Reshaping a nanobody against an isochorismatase-like protein

Oily side chains and charged ones make different demands on a binder: the first are best covered, while the second need water or a polar partner. The site considered here, on an isochorismatase-like domain-containing protein from Lachnospiraceae, mixes both, with leucines and a tryptophan lying among lysines and acidic residues. The binder is a 124-residue nanobody. Nothing here has been made or assayed, so all structures and outcomes are computed predictions.

Target sequence: MKKILFLIIDMQNGFVNKYTEGLDRKILDFHDKIKDRVITAGTRYVNHEHTACYLFEGWKDCMAGSKEAEIIPTLVPIMERVFDKDKYSCWNEEMRRYIRDDNVEKVYFAGVNTGCCVLHSAFDFYDDLVDCTVIEDLCGSTSGIKEHEEGIAVLRSCITKERVVTAEEALKEINLDLWGSLPCEYNVRKQ

Starting nanobody: QVQLQESGGGLVQAGDSLRLSCAASGRTSNVFIMGWFRQAPGKEREFVAGILVGSSKTHYADFVKGRFTISRDNVKNTVYLQMNSLKPEDTAVYYCAAMELDALSKSGAIKQYWGQGTQVTVSS

Modelled complex:
């Protein structure tokens, strides 16, 4: 059976501000439409005294064990697994093993920040031949809409425009990709 | 309601090509996927190919192996299945199918429609 992963990047208390508030609700609304068709997991940025953010930028939020590092509470119930990282990209040995061992064939990205953790992770997945797509309207940037739009433009150029989609487009693609994998009674489960 | 009408089936020899057509009519504005399934005698209905309405994105069953191509004419609301290098095991009734999103559903409920089927018979 074809496995699709919905991977929610770094939706943590420390990344909520005026530019990203409400993104968790958009992600939850989308998940409600796809939850019986995909696996859902999250990543978590865990800061410490030896990270680039700490040393180069003086950024001391999301420290290990802090409330800021915790996943936003409304999102915790939908994640079957959470992958910790101390880098922009989540493409580490644990994630590689997960993708391989669970036979994940396609990944959809959501979360923050569009031009940093989301972008870097998508580039790494793409370069390692993991079929991945960024859901642009389920991503955001703590630095504002301009930084988000710049991240989207780079993603469209570097991983192709076809791999940067809206939530509506992603829902349609998931339904197409799974059409032959589910019983004829599939279309009545939602009632 | 959406109505689907298949055409283009028939009797051909192994190695031949055949093109199936499926015209959609009725309230088609919320149809977002059209495609084909097939059912051989004594077997369950199986997916063949699908296409997103409004894009060229397609999905094929593994047994197709590049032999079939699905395409769509937006103006006519018609989907085609070009079947090349036909084999006797491709013998089946081919059904057109469509998916419609229920725009009022918060859960992403999907309604599926079926045509009446068109027979394809491939002799050796």
């Amino acid at each position: 059976m074809k496995k699709i992963l919905f991977l929610i990047i770094d939706m943590q208390n420390g990344f909520v501000n005026k530019y990203t508030e409400g993104l968790d609700r958009k992600i939850l609304d989308f998940h409600d439409k796809i939850k019986d068709r995909v696996i859902t997991a999250g990543t978590r940025y865990v800061n410490h005294e030896h990270t680039a953010c700490y040393l180069f930028e003086g950024w001391k939020d999301c420290m290990a064990g802090s409330k800021e590092a915790e996943i936003i509470p409304t999102l915790v119930p939908i994640m079957e697994r959470v992958f910790d990282k101390d880098k922009y990209s989540c493409w580490n040995e644990e994630m590689r093993r997960y993708i391989r061992d669970d036979n994940v064939e396609k990944v959809y990205f959501a979360g923050v920040n569009t031009g940093c953790c989301v972008l870097h992770s998508a580039f790494d997945f793409y370069d390692d031949l993991v079929d991945c797509t960024v859901i642009e309207d389920l991503c955001g940037s703590t630095s504002g809409i301009k930084e988000h739009e710049e991240g989207i433009a780079v993603l469209r150029s570097c991983i192709t425009k076809e791999r940067v989609v809206t939530a509506e487009e992603a829902l349609k693609e998931i339904n197409l990709d799974l059409w032959g994998s589910l019983p004829c009674e599939y279309n009545v489960r939602k009632q | 309601q959406v109505q689907l009408q298949e055409s283009g089936g028939g009797l051909v020899q192994a190695g031949d090509s055949l093109r199936l057509s499926c015209a959609a009519s009725g309230r088609t504005s919320n149809v977002f996927i059209m495609g084909w399934f097939r059912q051989a005698p004594g077997k369950e209905r199986e997916f063949v190919a699908g296409i997103l309405v409004g894009s060229s994105k397609t999905h094929y069953a593994d047994f197709v192996k590049g032999r079939f191509t699905i395409s769509r004419d937006n103006v006519k609301n018609t989907v085609y299945l070009q079947m090349n290098s036909l084999k006797p095991e491709d013998t089946a009734v081919y059904y057109c199918a469509a998916m419609e999103l229920d725009a009022l559903s918060k859960s992403g409920a999907i309604k599926q429609y079926w045509g009446q089927g068109t027979q394809v018979t491939v002799s050796s």

Numbering runs sequentially along each chain and follows no antibody scheme. Each candidate makes substitutions in the incumbent, the best nanobody so far, and is compared with it. Initially, the starting nanobody touches the target from Lys172 to Gly180, using its three binding loops (CDR1, CDR2 and CDR3) and part of its framework.

Q: What do Ile51Leu and Leu52Tyr do in CDR2? Ile51 grazes target Leu176, while Leu52 rests against target Lys172 and Leu176.

A: The predicted effect is strongly negative, and the candidate is dropped. No reliable binding arrangement emerges, so there are no new contacts to read. Tyrosine may be too bulky for the leucine's place, though either substitution could be responsible.

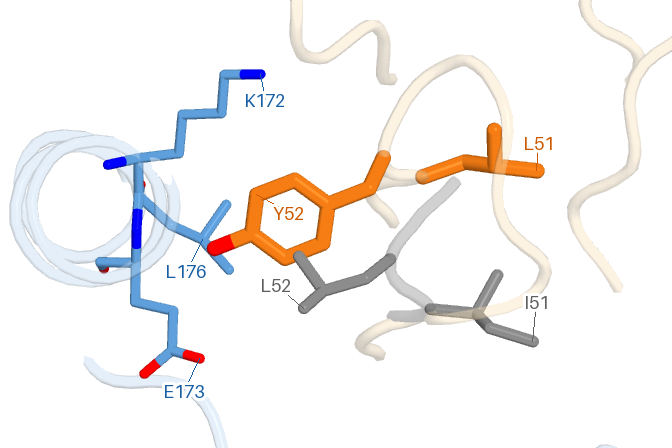
Leu52Tyr and Ile51Leu near target Lys172, Glu173 and Leu176, with old side chains gray, new ones orange and target residues blue. Here and below, any dashes link polar atoms that lie close in one sampled model; only those that persist from model to model count as bonds in the text.

Q: How do Phe32Tyr in CDR1 and Gln112His in CDR3 fare? Phe32 lies against target Lys172 and Asn175, and Gln112 hydrogen-bonds to target Trp179.

A: Their predicted effect is neutral, so the incumbent stays. Tyr32 keeps the lysine contact but loses the asparagine, while His112 retains the hydrogen bond and also leans on the tryptophan. Both substitutions preserve much of the original chemistry, which may explain the tolerance.

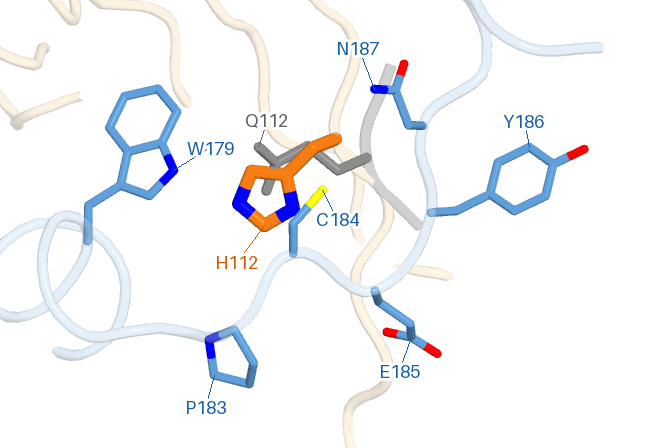
Gln112His beside target Trp179 and the stretch from Pro183 to Asn187.

Q: What about Lys57Arg in CDR2, with Met99Phe and Ser107Tyr in CDR3? Lys57 forms a salt bridge with target Glu173 but sits near the like-charged target Lys106. Met99 touches target Trp179, and Ser107 brushes target Asp32 and Lys33.

A: This set has a strongly negative predicted effect and is discarded. The complex cannot be modelled with confidence. All three side chains grow, so crowding is plausible, but its location is unknown.

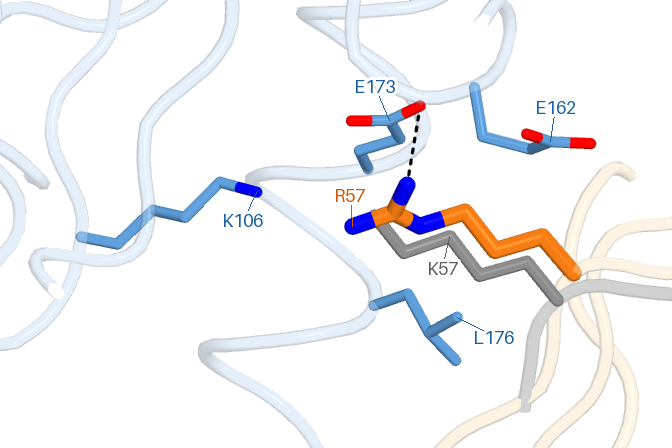
Lys57Arg with target Lys106, Glu162, Glu173 and Leu176.

Q: What follows from Phe32Leu and Leu52Phe? Both original residues touch target Lys172, with Phe32 also reaching target Asn175 and Leu52 reaching target Leu176.

A: Again the predicted effect is strongly negative, with no dependable placement, and the incumbent stands. Both candidates with a ring at 52 behave this way, suggesting limited room, although neither isolates that substitution.

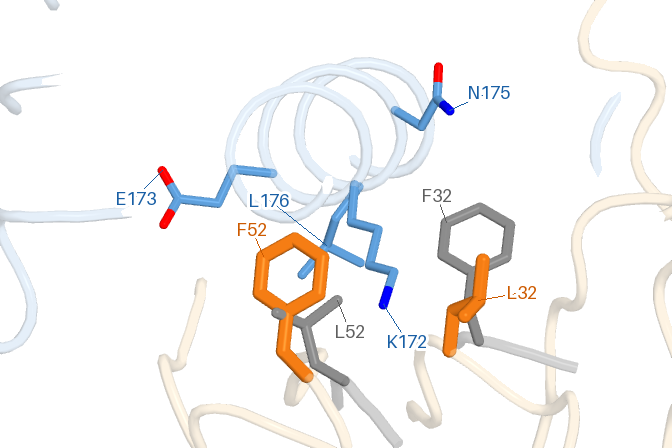
Leu52Phe and Phe32Leu beside target Lys172, Glu173, Asn175 and Leu176.

Q: What happens with Gly50Ser in CDR2 and Ser107Met? Gly50 only skims target Leu176 and Trp179, as Ser107 does target Asp32 and Lys33.

A: The pair is set aside, its predicted effect negative. Ser50 hydrogen-bonds to the backbone of target Leu176 and meets Trp179, but binder Phe47 loses that tryptophan. Met107 makes only glancing contacts. The serine may displace more useful packing than it supplies.

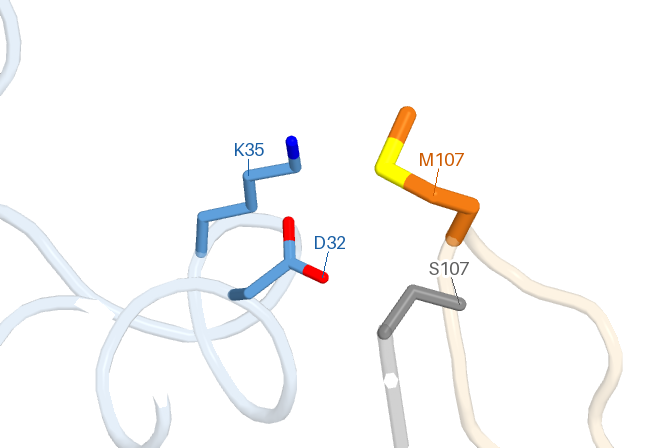
Ser107Met near target Asp32 and Lys35, with the old binder overlaid on the new pose.

Q: And Gly50Arg alone, at that same lightly touching position beside target Leu176 and Trp179?

A: Its predicted effect is strongly negative, and glycine stays. Arg50 makes the same kinds of contact as serine, but the nanobody shifts. CDR3 gains contacts, while binder Phe32 and Ile33 lose target Asn175 and binder Phe47 loses target Gly180. Glycine's lack of a side chain probably lets the surrounding residues sit close.

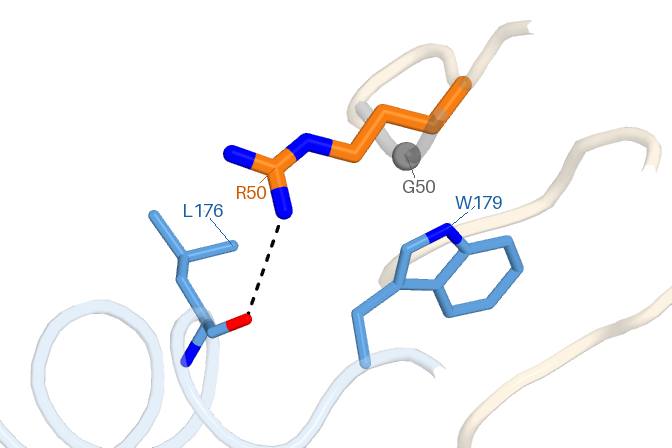
Gly50Arg next to target Leu176 and Trp179.

Q: What does Ile51Glu do to a position that has only marginal contact with target Leu176?

A: The predicted effect is neutral, leaving the incumbent in place. Glu51 is just as peripheral as isoleucine, so this side chain probably contributes little to the interface.

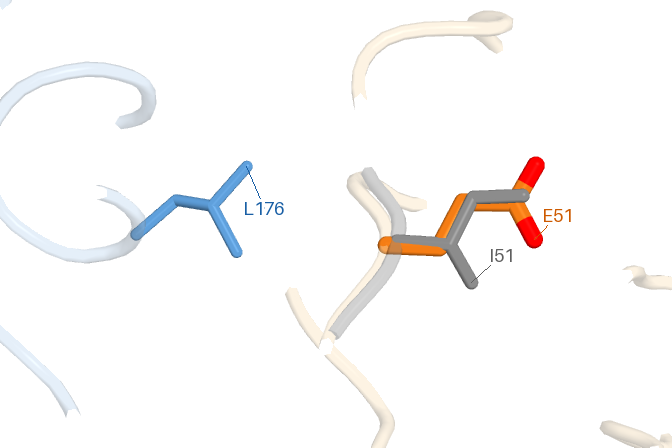
Ile51Glu near target Leu176.

Q: What comes of Lys57Tyr, which replaces the lysine paired with target Glu173 and close to target Lys106?

A: The predicted effect is positive, and this candidate becomes the incumbent. Tyr57 hydrogen-bonds to target Lys106 and Asp177 and lies against Glu173, Leu176 and Asp177. Binder Leu52 also gains contact with Glu173. A neutral ring with a hydroxyl seems to suit this mixed patch, giving up a salt bridge but covering more surface and removing a likely repulsion.

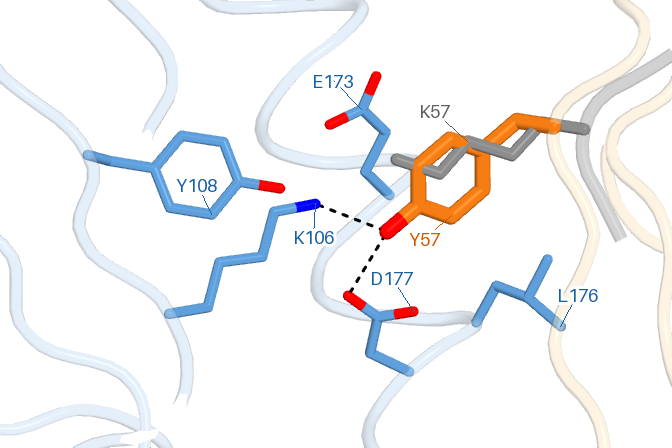
Lys57Tyr among target Lys106, Tyr108, Glu173, Leu176 and Asp177.

Q: How do Met34Tyr and Gly35Ser play out in CDR1, where both original residues just brush target Trp179?

A: Together they have a negative predicted effect and are not kept. Tyr34 has no consistent target contact, while Ser35 presses on the tryptophan. Binder Phe47 and His59 gain contacts elsewhere, but Phe47 loses its packing with Trp179 and binder Gln112 its hydrogen bond to it. Added bulk may disturb the tryptophan's fit.

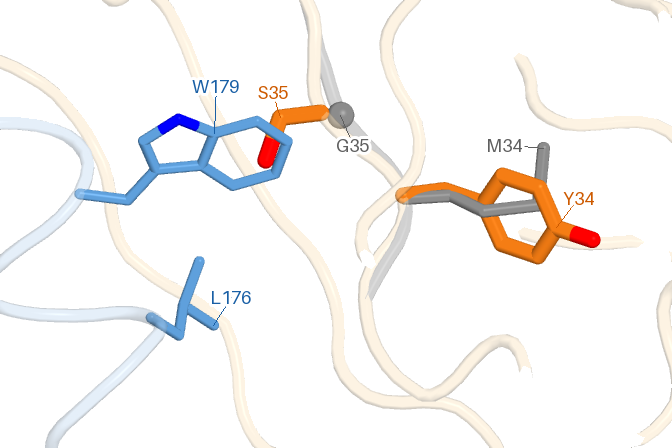
Gly35Ser and Met34Tyr near target Leu176 and Trp179.

Q: What about Ser107Thr and Lys111Leu in CDR3? In the incumbent, Ser107 has no stable target contact and Lys111 grazes target Asn187.

A: Here the predicted effect is positive, and both are carried forward. Thr107 merely brushes target Asp32 and Lys33, whereas Leu111 settles against target Asn187 and Arg189. In the framework, Leu4 gains a backbone hydrogen bond to target Gln191, Phe37 reaches target Cys184 and Phe47 reaches target Leu176. Removing a positive charge near an arginine may help the target's C-terminal tail lie against the nanobody, but neither substitution is tested alone.

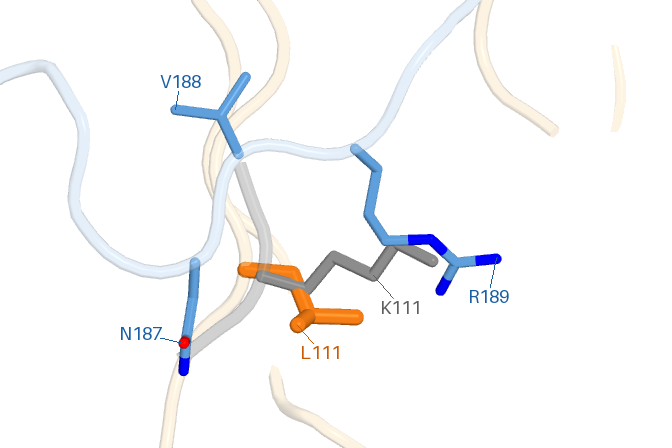
Lys111Leu beside target Asn187, Val188 and Arg189.

Q: What is the result of Gly50Phe with Thr107Trp? Gly50 lightly touches target Leu176, and Thr107 lightly touches target Asp32 and Lys33.

A: A strongly negative predicted effect leaves the incumbent unchanged. No trustworthy complex is obtained. This fits the idea that position 50 has little room, though the tryptophan could also interfere.

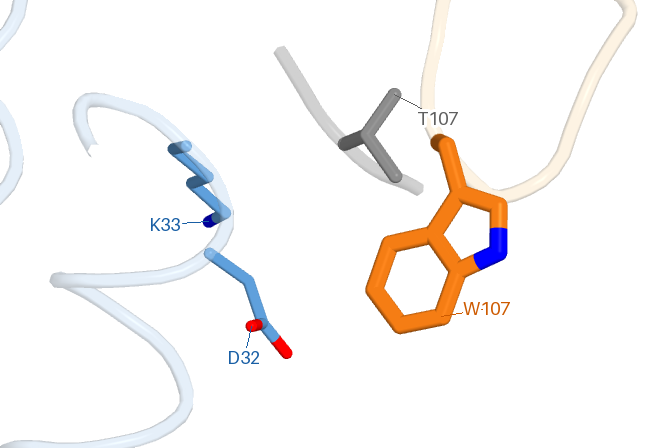
Thr107Trp near target Asp32 and Lys33, with the variant overlaid on the earlier design's pose.

Q: What does Gln112Trp do? Gln112 now hydrogen-bonds to target Trp179 and the backbone of Pro183 and Tyr186, touches Leu182 and Val188, and pairs backbone to backbone with Asn187 and Arg189.

A: For this substitution the predicted effect is negative, so glutamine remains. Trp112 contacts target Trp179 and Cys184, but the hydrogen bonds vanish, as do several framework contacts with the tail. The smaller, polar histidine was tolerated in the starting design, so tryptophan's bulk may be what dislodges the tail.

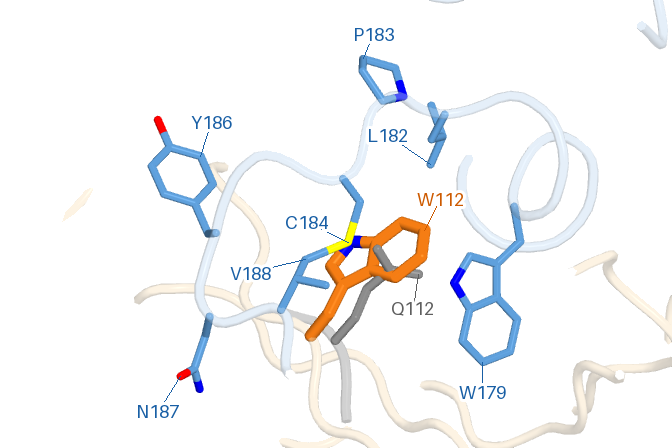
Gln112Trp with target Trp179, Leu182, Pro183, Cys184 and Tyr186 to Val188.

Q: How do Phe32Asp, Leu101Ile and Ala103Phe fare together? Phe32 rests on target Lys172 and Asn175, while the two CDR3 residues make no lasting target contact.

A: The three have a positive predicted effect and enter the incumbent. Binder Asp32 forms a salt bridge with target Lys172. Ile101 covers target Leu171, Lys172 and Asn175, and Phe103 covers target Glu168, Leu171 and Lys172. Binder Ser105 gains a backbone hydrogen bond to target Lys33, and binder Lys106 meets target Asp32. Lysine offers both a charged tip and an oily stem, which may suit this combination, but the credit cannot be divided here.

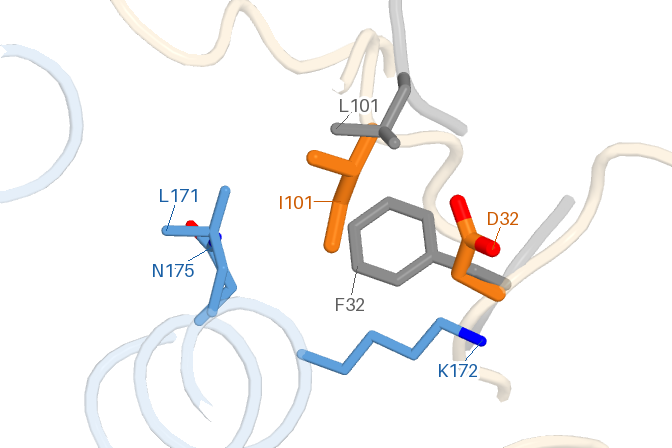
Phe32Asp and Leu101Ile around target Leu171, Lys172 and Asn175.

Q: What happens with Ile33Ala in CDR1, Tyr57Lys and Leu111Thr? Ile33 contacts target Asn175, Leu176 and Trp179, Tyr57 bridges target Lys106 and Asp177, and Leu111 touches target Asn187 and Arg189.

A: Overall the predicted effect is neutral, and none is adopted. Ala33 hardly reaches the target. Lys57 restores the salt bridge with target Glu173 and hydrogen-bonds to the Glu162 backbone, while Thr111 hydrogen-bonds to target Asn187 and still touches Arg189. Polar gains may offset lost packing, and Tyr57 appears dispensable in this combination.

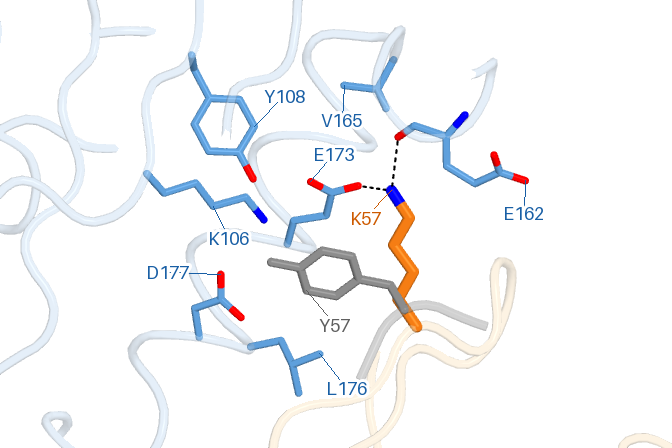
Tyr57Lys with target Lys106, Glu162, Glu173, Leu176 and Asp177.

Q: What of Phe103Lys, Gly108Trp and Ile110Glu, all in CDR3? Phe103 covers target Glu168, Leu171 and Lys172, and Gly108 skims target Lys33. Ile110 lies against target Leu182 and Tyr186, with a backbone hydrogen bond to Asn187.

A: The predicted effect is negative, and the incumbent holds. Trp108 makes extensive contacts, including target Ile34, Ile174 and Leu182. However, Lys103 puts a positive charge near target Lys172, Glu110 scarcely touches the tail, and binder Gln112 loses hydrogen bonds to target Tyr186 and Asn187. Repulsion and a loosened tail may outweigh the added packing.

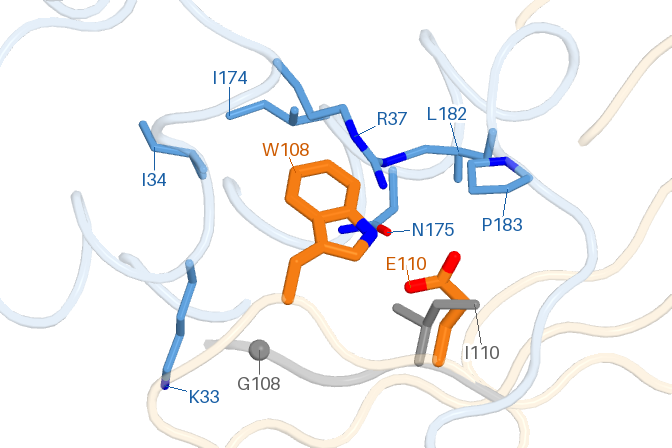
Gly108Trp and Ile110Glu among target Lys33, Ile34, Arg37, Ile174, Asn175, Leu182 and Pro183.

Q: What do Ala98Leu and Phe103Pro do in CDR3? Ala98 grazes target Trp179, and Phe103 spans target Glu168, Leu171 and Lys172.

A: They are neutral in predicted effect and are not retained. Leu98 remains marginal, Pro103 has no persistent target contact, and binder Ser105 and Lys106 lose their partners. The contacts do not explain why these losses cost so little.

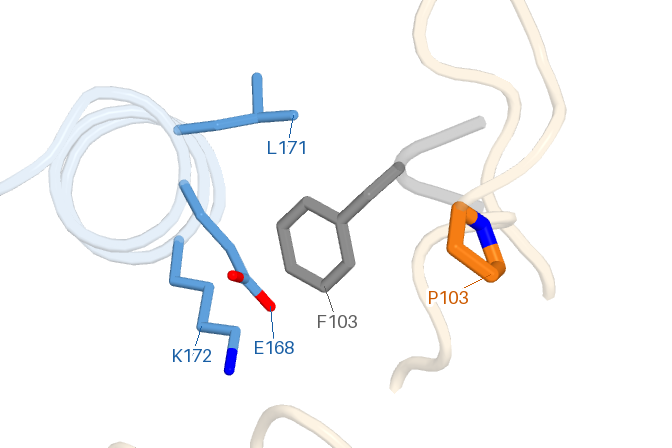
Phe103Pro beside target Glu168, Leu171 and Lys172.

Q: What does binder Asp32Phe do, restoring the original residue in place of the salt bridge to target Lys172?

A: The predicted effect is neutral, so aspartate stays. Phe32 still touches the lysine, though binder Ile101 loses target Leu171 and binder Ser105 loses its hydrogen bond. The salt bridge therefore seems unlikely to account for the earlier three-substitution gain.

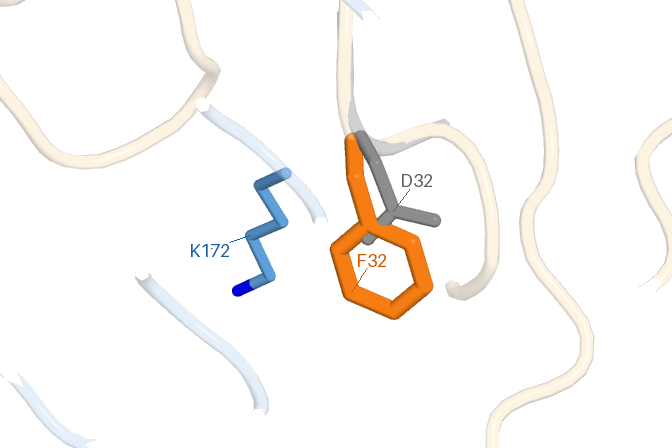
Asp32Phe next to target Lys172.

The best design overall carries Phe32Asp, Lys57Tyr, Leu101Ile, Ala103Phe, Ser107Thr and Lys111Leu. Its predicted effect relative to the start is strongly positive, and its interface is modelled with confidence.

Final nanobody: QVQLQESGGGLVQAGDSLRLSCAASGRTSNVDIMGWFRQAPGKEREFVAGILVGSSYTHYADFVKGRFTISRDNVKNTVYLQMNSLKPEDTAVYYCAAMEIDFLSKTGAILQYWGQGTQVTVSS

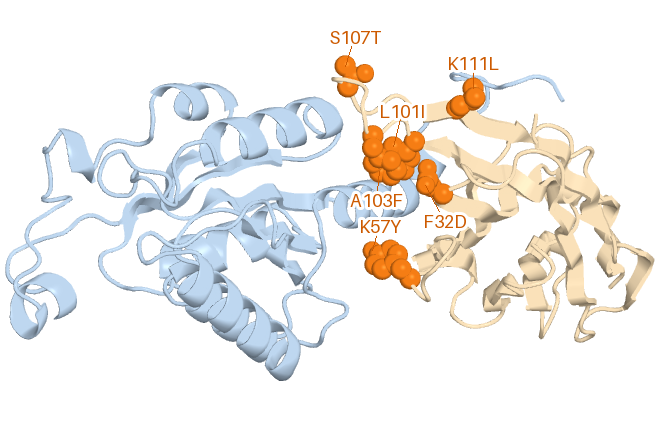
The whole final complex, with the target pale blue, the binder pale orange and side chains that differ from the start as orange spheres.

The predictions favor a close, largely hydrophobic fit around target Leu176 and Trp179, supplied by binder Ile33, Phe37, Phe47, Leu52, Ala97 and Met99. At the charged edge they favor Tyr57, the only substitution that helps on its own, although lysine is tolerated in one later combination. Along the target's tail they favor hydrophobic Ile110, an uncharged residue at 111 and a hydrogen-bonding Gln112. Near target Leu171 and Lys172 they favor the set containing Ile101 and Phe103, though the ring at 103 appears replaceable and binder position 32 accepts either an acid or an aromatic.

They disfavor enlarging Gly50 or placing tryptophan at 112. With less certainty, because other substitutions come along, they also disfavor rings at 52, added bulk at 34 and 35, a positive charge at 103 and an acid at 110. Above all, the predictions favor added contacts that leave the packing around target Trp179 and the hydrogen bonds to the tail intact.